Side-chain replacements in a minibinder against a Bacillaceae UPF0223 protein

The surface to be covered on the target, a UPF0223 protein from Bacillaceae, consists of an N-terminal loop rich in hydrophobic side chains, the helix that follows it, where valines lie among acidic residues, and the end of a later helix. An 88-residue minibinder lies across this surface with its first two helices. Every structure and every verdict on binding here comes from computation, not experiment.

Target sequence: MNFQFPIDLDWSTDEIVKVVECLDLIEKAYHQSVEANAILDKYRAFKTVVPSLGEEKRIGRAFEVDTGYSLYQTIKAARSQPNRKIKMTAH

Starting binder sequence: MLSEEEAREIIRFFAESGREIFLKLLERAKTVREAEEAWYVYDIFFNMAASLAEALGVEESDVMKKANRDYDEAHRMRKEAVRELRRQ

Computed backbone of the complex, before any changes:
Amino acid sequence: MNFQFPIDLDWSTDEIVKVVECLDLIEKAYHQSVEANAILDKYRAFKTVVPSLGEEKRIGRAFEVDTGYSLYQTIKAARSQPNRKIKMTAH
Amino acid sequence: MLSEEEAREIIRFFAESGREIFLKLLERAKTVREAEEAWYVYDIFFNMAASLAEALGVEESDVMKKANRDYDEAHRMRKEAVRELRRQ
């Protein structure tokens, strides 16, 4: 059975945690204000598991298709206001 | 705008994904730490589902009722797995 959620079972459990924690903050940003630096910290951990931009885009598209939450747009917003809280709006 | 049906589908996606990933991680766990991490992953997914349900006022929906039952069952599975691993 292939998981619908965009994870890779070849990753260690610690690596899966890093990816899921990042996506959790992306989801939270669509429902409440979240510190931009917290998002960027989790994203940095995510990038240690997924250094490839192509794989990051694949994961981000899969997540957005199923939830409407954009990894790309959230990270972009966090980078533009790194010392503030951000809140995303779904369209 | 997120319709009620779309919200239920996202809730189902989080809850079912969390359960499926948890079961696989628990099955492969060889240490108490790995079993507890498997549970932590499930808890993240469950809380995403539960928080969305609360925000949209659908905590009593069929999807959340099932998610709650599955979560309780998984908690029992986690406790048994941890107990067994400690015996080793």

Each mutant is compared with the parent sequence, meaning the best design up to that point. Residues belong to the binder unless marked as the target's.

The first mutant is Ile44→Ser, in helix 2, where the isoleucine rests against target Val20 and Asp24. The replacement is expected to hurt. The mutant cannot be placed reliably on the target, so its contacts are unknown, but a small polar serine probably leaves the target valine poorly covered.

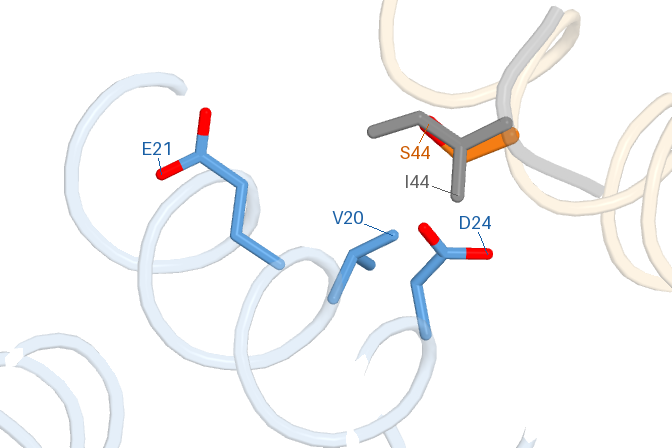
Ile44→Ser, with the old side chain in gray, the new one in orange, and target Val20, Glu21 and Asp24 in blue. Throughout, dashed lines are the polar contacts of just the one model drawn; some don't hold up in repeat predictions, and the text doesn't count them.

Tyr40→Ala changes a residue one turn earlier, which lies on target Val17 and forms a hydrogen bond with target Glu21. The calculation disfavors it and yields no dependable complex. A methyl group is presumably too short to cover the valine, and it offers the carboxylate no partner.

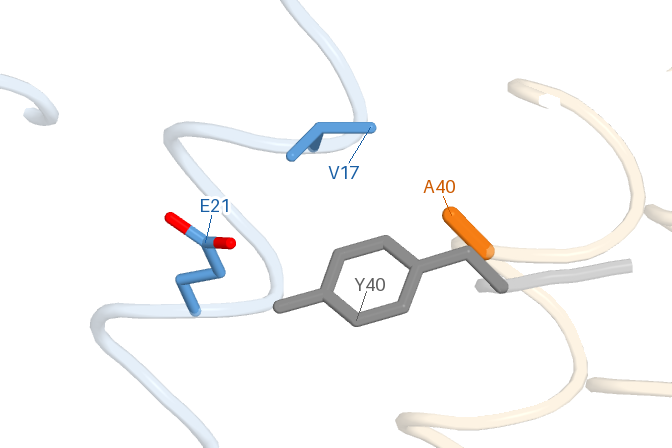
Tyr40→Ala beside target Val17 and Glu21.

In helix 1, Ile21→Trp alters a side chain nestled among Phe3, Phe5 and Ile7 of the target loop. This mutant is predicted to be damaging, and its position on the target is uncertain. The site is hydrophobic, but an indole may be too bulky for it.

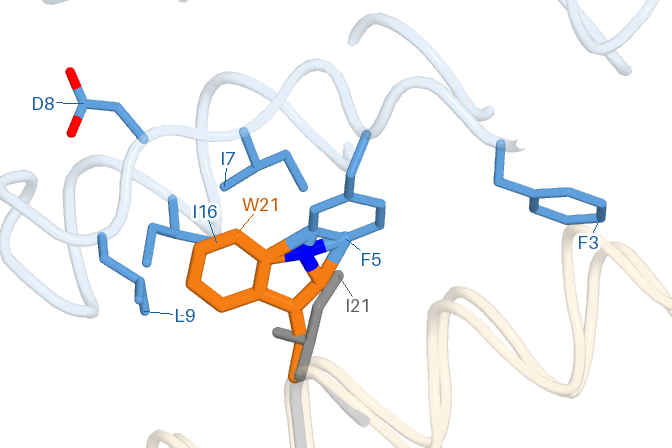
Ile21→Trp with target Phe3, Phe5, Ile7, Leu9 and Ile16.

Met48→His replaces a helix 2 residue that lies along target Asp24 and Glu27. It is disfavored by the calculation, with no clear binding geometry. Even acidic side chains have nonpolar stems, and flexible methionine may fit against these better than a polar ring can.

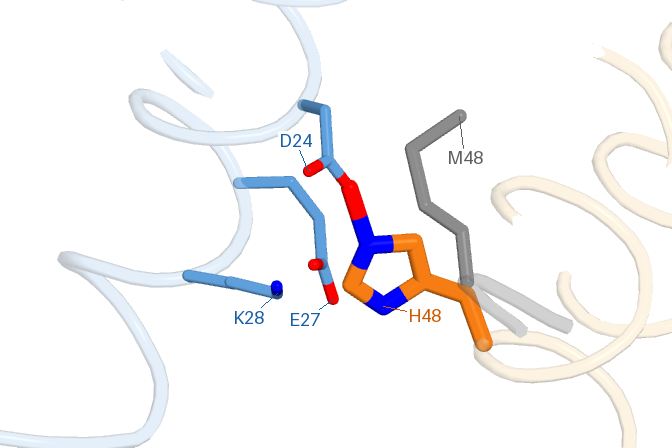
Met48→His near target Asp24, Glu27 and Lys28.

Ile21→Leu puts an isomer in place of the isoleucine that touches target Phe3, Phe5 and Ile7. It is predicted to be tolerated, with essentially no change, and the parent sequence is retained. Leucine contacts only target Ile7, which suggests that moderate size and hydrophobicity matter more here than the exact contacts.

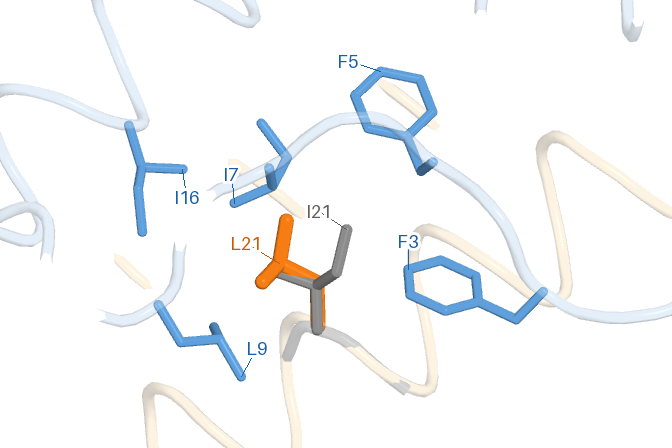
Ile21→Leu among target Phe3, Phe5, Ile7, Leu9 and Ile16.

The next replacement is Arg28→Phe, in helix 1. The arginine forms hydrogen bonds with target Thr13 and with the backbone of target Leu9 and Trp11. Phenylalanine is expected to hurt. No trustworthy model of the complex emerges, plausibly because the ring cannot donate the hydrogen bonds that held the loop.

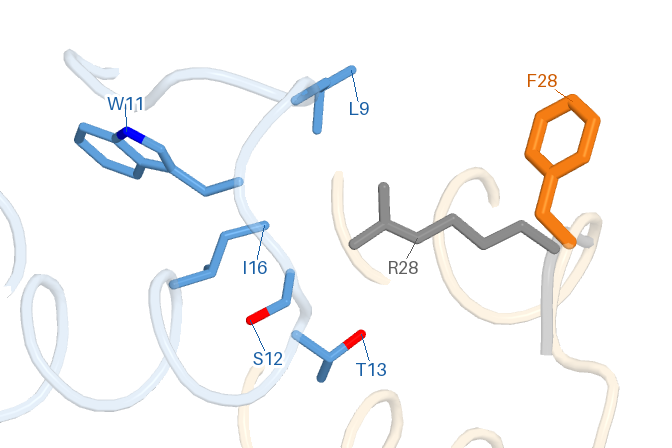
Arg28→Phe with target Leu9, Trp11, Ser12, Thr13 and Ile16.

Met48→Ile places a branched side chain where methionine meets target Asp24 and Glu27. The prediction is that this is damaging, and the new contacts cannot be assigned. Hydrophobicity alone seems insufficient, so the reach and flexibility of methionine may also count.

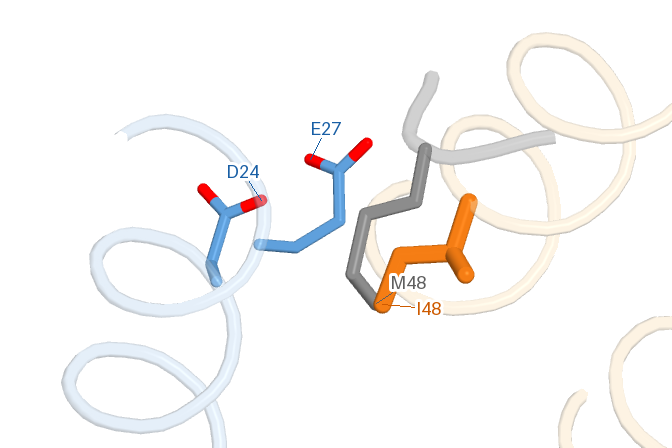
Met48→Ile opposite target Asp24 and Glu27.

Phe13→Gly/Ile21→Glu/Lys24→Met changes helix 1 at three places. In the parent sequence, Phe13 touches target Gln4, Phe5, Asp66 and Thr67; Ile21 touches target Phe3, Phe5 and Ile7; and Lys24 touches target Phe3 and Leu9. The calculation disfavors the combination and leaves its placement unresolved. Loss of the aromatic ring, a helix-loosening glycine or a charge in a hydrophobic site could each contribute, but their effects cannot be separated.

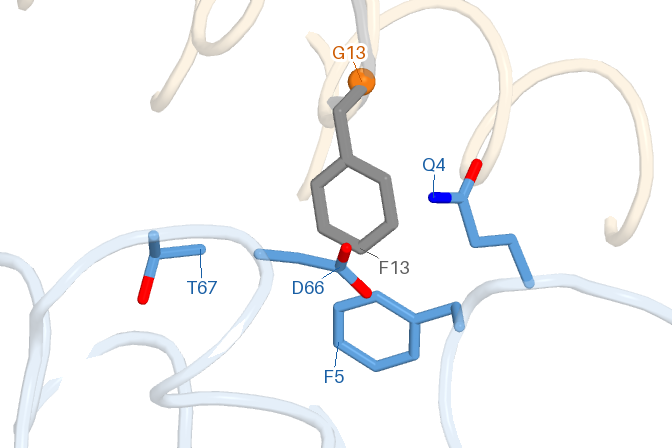
Phe13→Gly with target Gln4, Phe5, Asp66 and Thr67, the mutant overlaid on the parent's pose.

In Phe45→Met, the original helix 2 ring sits against target Phe5 and Val20. This replacement is expected to help, and the mutant becomes the parent sequence. Methionine keeps the contact with target Phe5 but not Val20, while binder Phe14 now reaches target Phe63 and binder Val41 reaches target Ile16. A slimmer, more pliable side chain may let both helices settle more snugly, so the benefit of a replacement can lie with its neighbors.

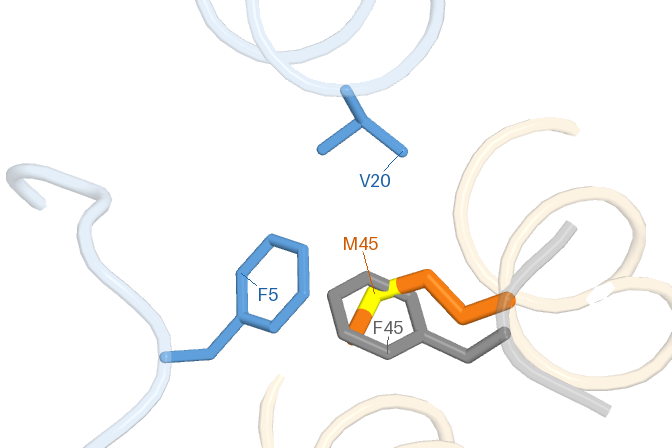
Phe45→Met beside target Phe5 and Val20.

On this background, Arg28→Asn substitutes a small amide for the arginine that bonds to target Thr13 and the main chain of target Leu9 and Trp11. It is predicted to be severely damaging, and no reliable arrangement of the two chains is found. Asparagine can donate hydrogen bonds, but it is probably too short to reach the same partners.

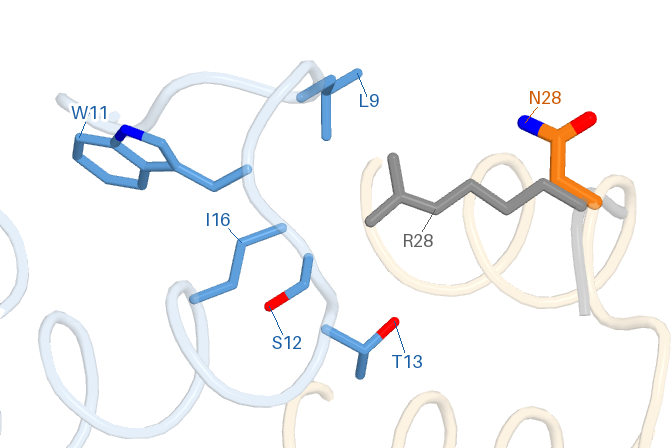
Arg28→Asn with target Leu9, Trp11, Ser12, Thr13 and Ile16.

Met48→Gln offers target Asp24 and Glu27 a side chain about as long as the methionine they touch. The calculation strongly disfavors it, leaving the interface undefined. Taken with histidine and isoleucine, this suggests that the position needs length, flexibility and nonpolar character together.

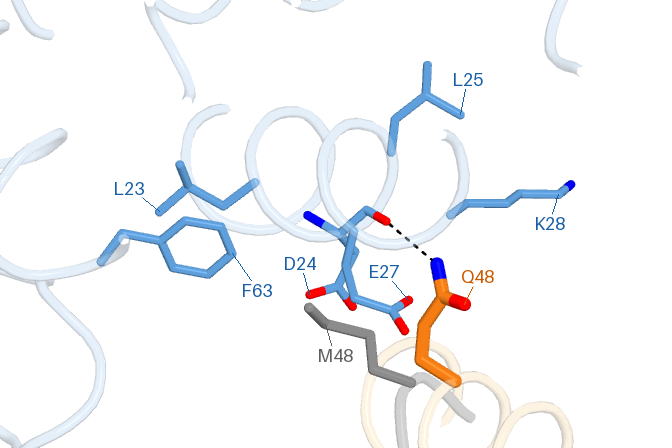
Met48→Gln near target Leu23, Asp24, Glu27, Lys28 and Phe63.

Phe13→Ser/Glu37→Trp/Ile44→Gln involves both interface helices. Phe13 spans target Gln4, Phe5, Asp66 and Thr67; Glu37 leans on target Thr13, near the like charge of target Asp14; and Ile44 covers target Val20 and Asp24. Together the replacements are expected to hurt greatly. With no credible complex to inspect, one can only infer that losing two hydrophobic side chains, or adding tryptophan's bulk, outweighs any relief of charge repulsion.

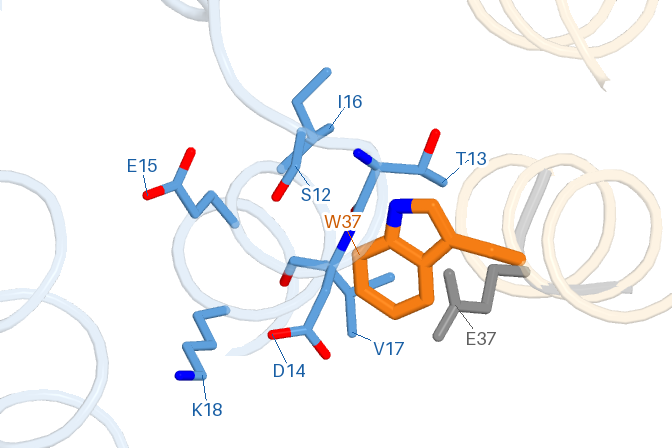
Glu37→Trp with target Thr13, Asp14, Ile16 and Val17, the mutant overlaid on the parent's pose.

Glu9→Arg/Leu56→Tyr/Arg78→Lys alters one residue in each of the three helices, none in consistent contact with the target. The mutant is favored by the calculation, and all three replacements enter the parent sequence. Arg9 forms a hydrogen bond with the backbone of target Asp66, whereas Tyr56 and Lys78 make no lasting contact. That bond, along with a positive charge facing an acidic surface, is a plausible explanation, although no mutant tests Arg9 alone.

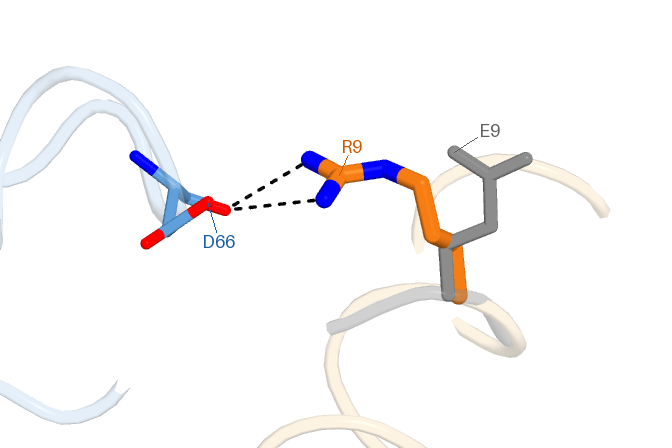
Glu9→Arg beside target Asp66.

Tyr40→Lys returns to the tyrosine that covers target Val17 and hydrogen-bonds to target Glu21. Lysine is predicted to be advantageous and is carried forward. It still lies on target Val17 and now forms a salt bridge with target Glu21, while binder Glu37 comes into contact with target Asp14. Unlike alanine, lysine can apparently do both jobs, with its methylene chain on the valine and its charged tip at the carboxylate.

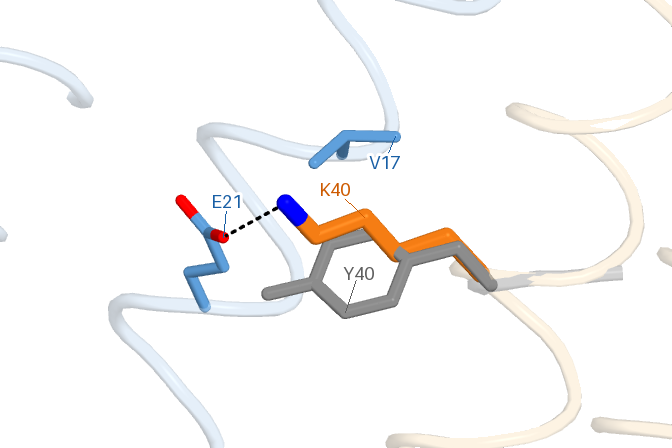
Tyr40→Lys with target Val17 and Glu21.

Lys40→Arg exchanges that lysine, on target Val17 and paired with target Glu21, for another long basic residue. The exchange is expected to hurt, so lysine stays. Arginine preserves both local interactions, but binder Glu20 and Lys24 lose touch with target Phe3. The local contacts do not explain the result; the larger guanidinium group may shift the binder enough to disturb packing elsewhere.

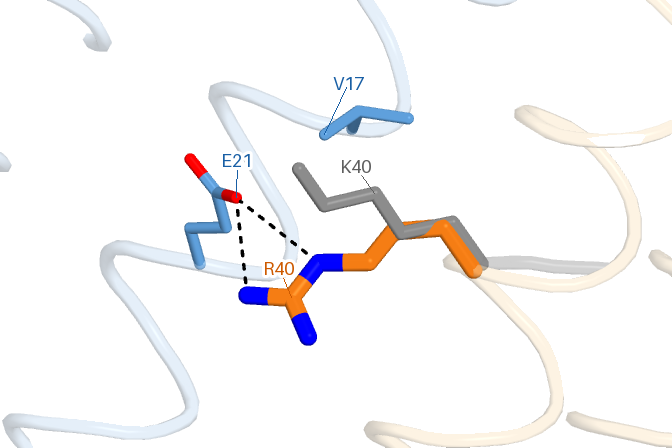
Lys40→Arg with target Val17 and Glu21.

Phe13→His/Ile21→Phe/Glu37→His replaces the ring on target Gln4, Phe5, Asp66 and Thr67, the isoleucine on target Phe3, Phe5 and Ile7, and the glutamate on target Thr13 and Asp14. This combination is heavily disfavored by the calculation, and how it would sit on the target is unclear. A more polar ring at position 13 or crowding at position 21 could be responsible, but no single replacement can be blamed.

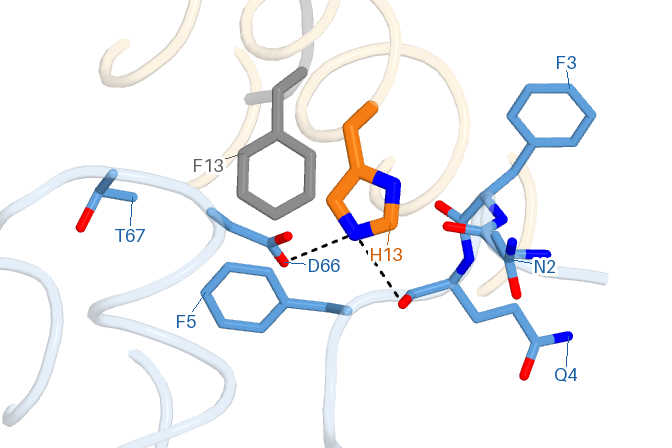
Phe13→His with target Phe3, Gln4, Phe5, Asp66 and Thr67.

The best design of the series carries Glu9→Arg/Tyr40→Lys/Phe45→Met/Leu56→Tyr/Arg78→Lys. The calculation favors it over the starting binder by a wide margin and models its interface with confidence.

Final binder sequence: MLSEEEARRIIRFFAESGREIFLKLLERAKTVREAEEAWKVYDIMFNMAASLAEAYGVEESDVMKKANRDYDEAHRMKKEAVRELRRQ

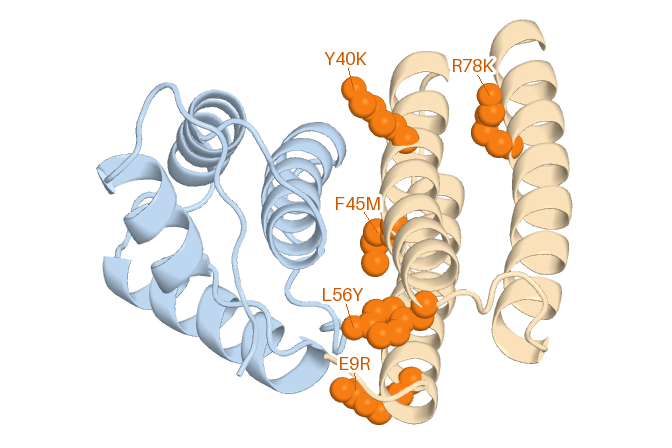
The whole final complex, with the target in pale blue, the binder in pale orange, and side chains that differ from the start as orange spheres.

Against this target, the predictions favor a closely fitted hydrophobic center bordered by long basic side chains. On helix 1, the aromatic Phe13 and Phe14 link target Phe5 to the region around target Thr67, although Phe13 is replaced only in combinations and Phe14 never. Position 21 suits a medium aliphatic residue, isoleucine or leucine. On helix 2, the preferred residues are a nonpolar isoleucine at 44, over target Val20, and flexible methionines at 45 and 48. In the final model, Met45 touches target Phe5 and Val20, and Met48 touches target Asp24, Glu27 and Phe63.

At the border, the predictions favor Arg28 for reaching the backbone of the target loop, Lys40 for pairing with target Glu21 while covering target Val17, and possibly Arg9 for bonding to the backbone of target Asp66. They argue against tryptophan at 21, small side chains at 40 and 44, polar or β-branched ones at 48, and residues at 28 that lack arginine's reach or hydrogen-bond donors. They also caution against treating similar residues as interchangeable, since even arginine in place of Lys40 is expected to hurt.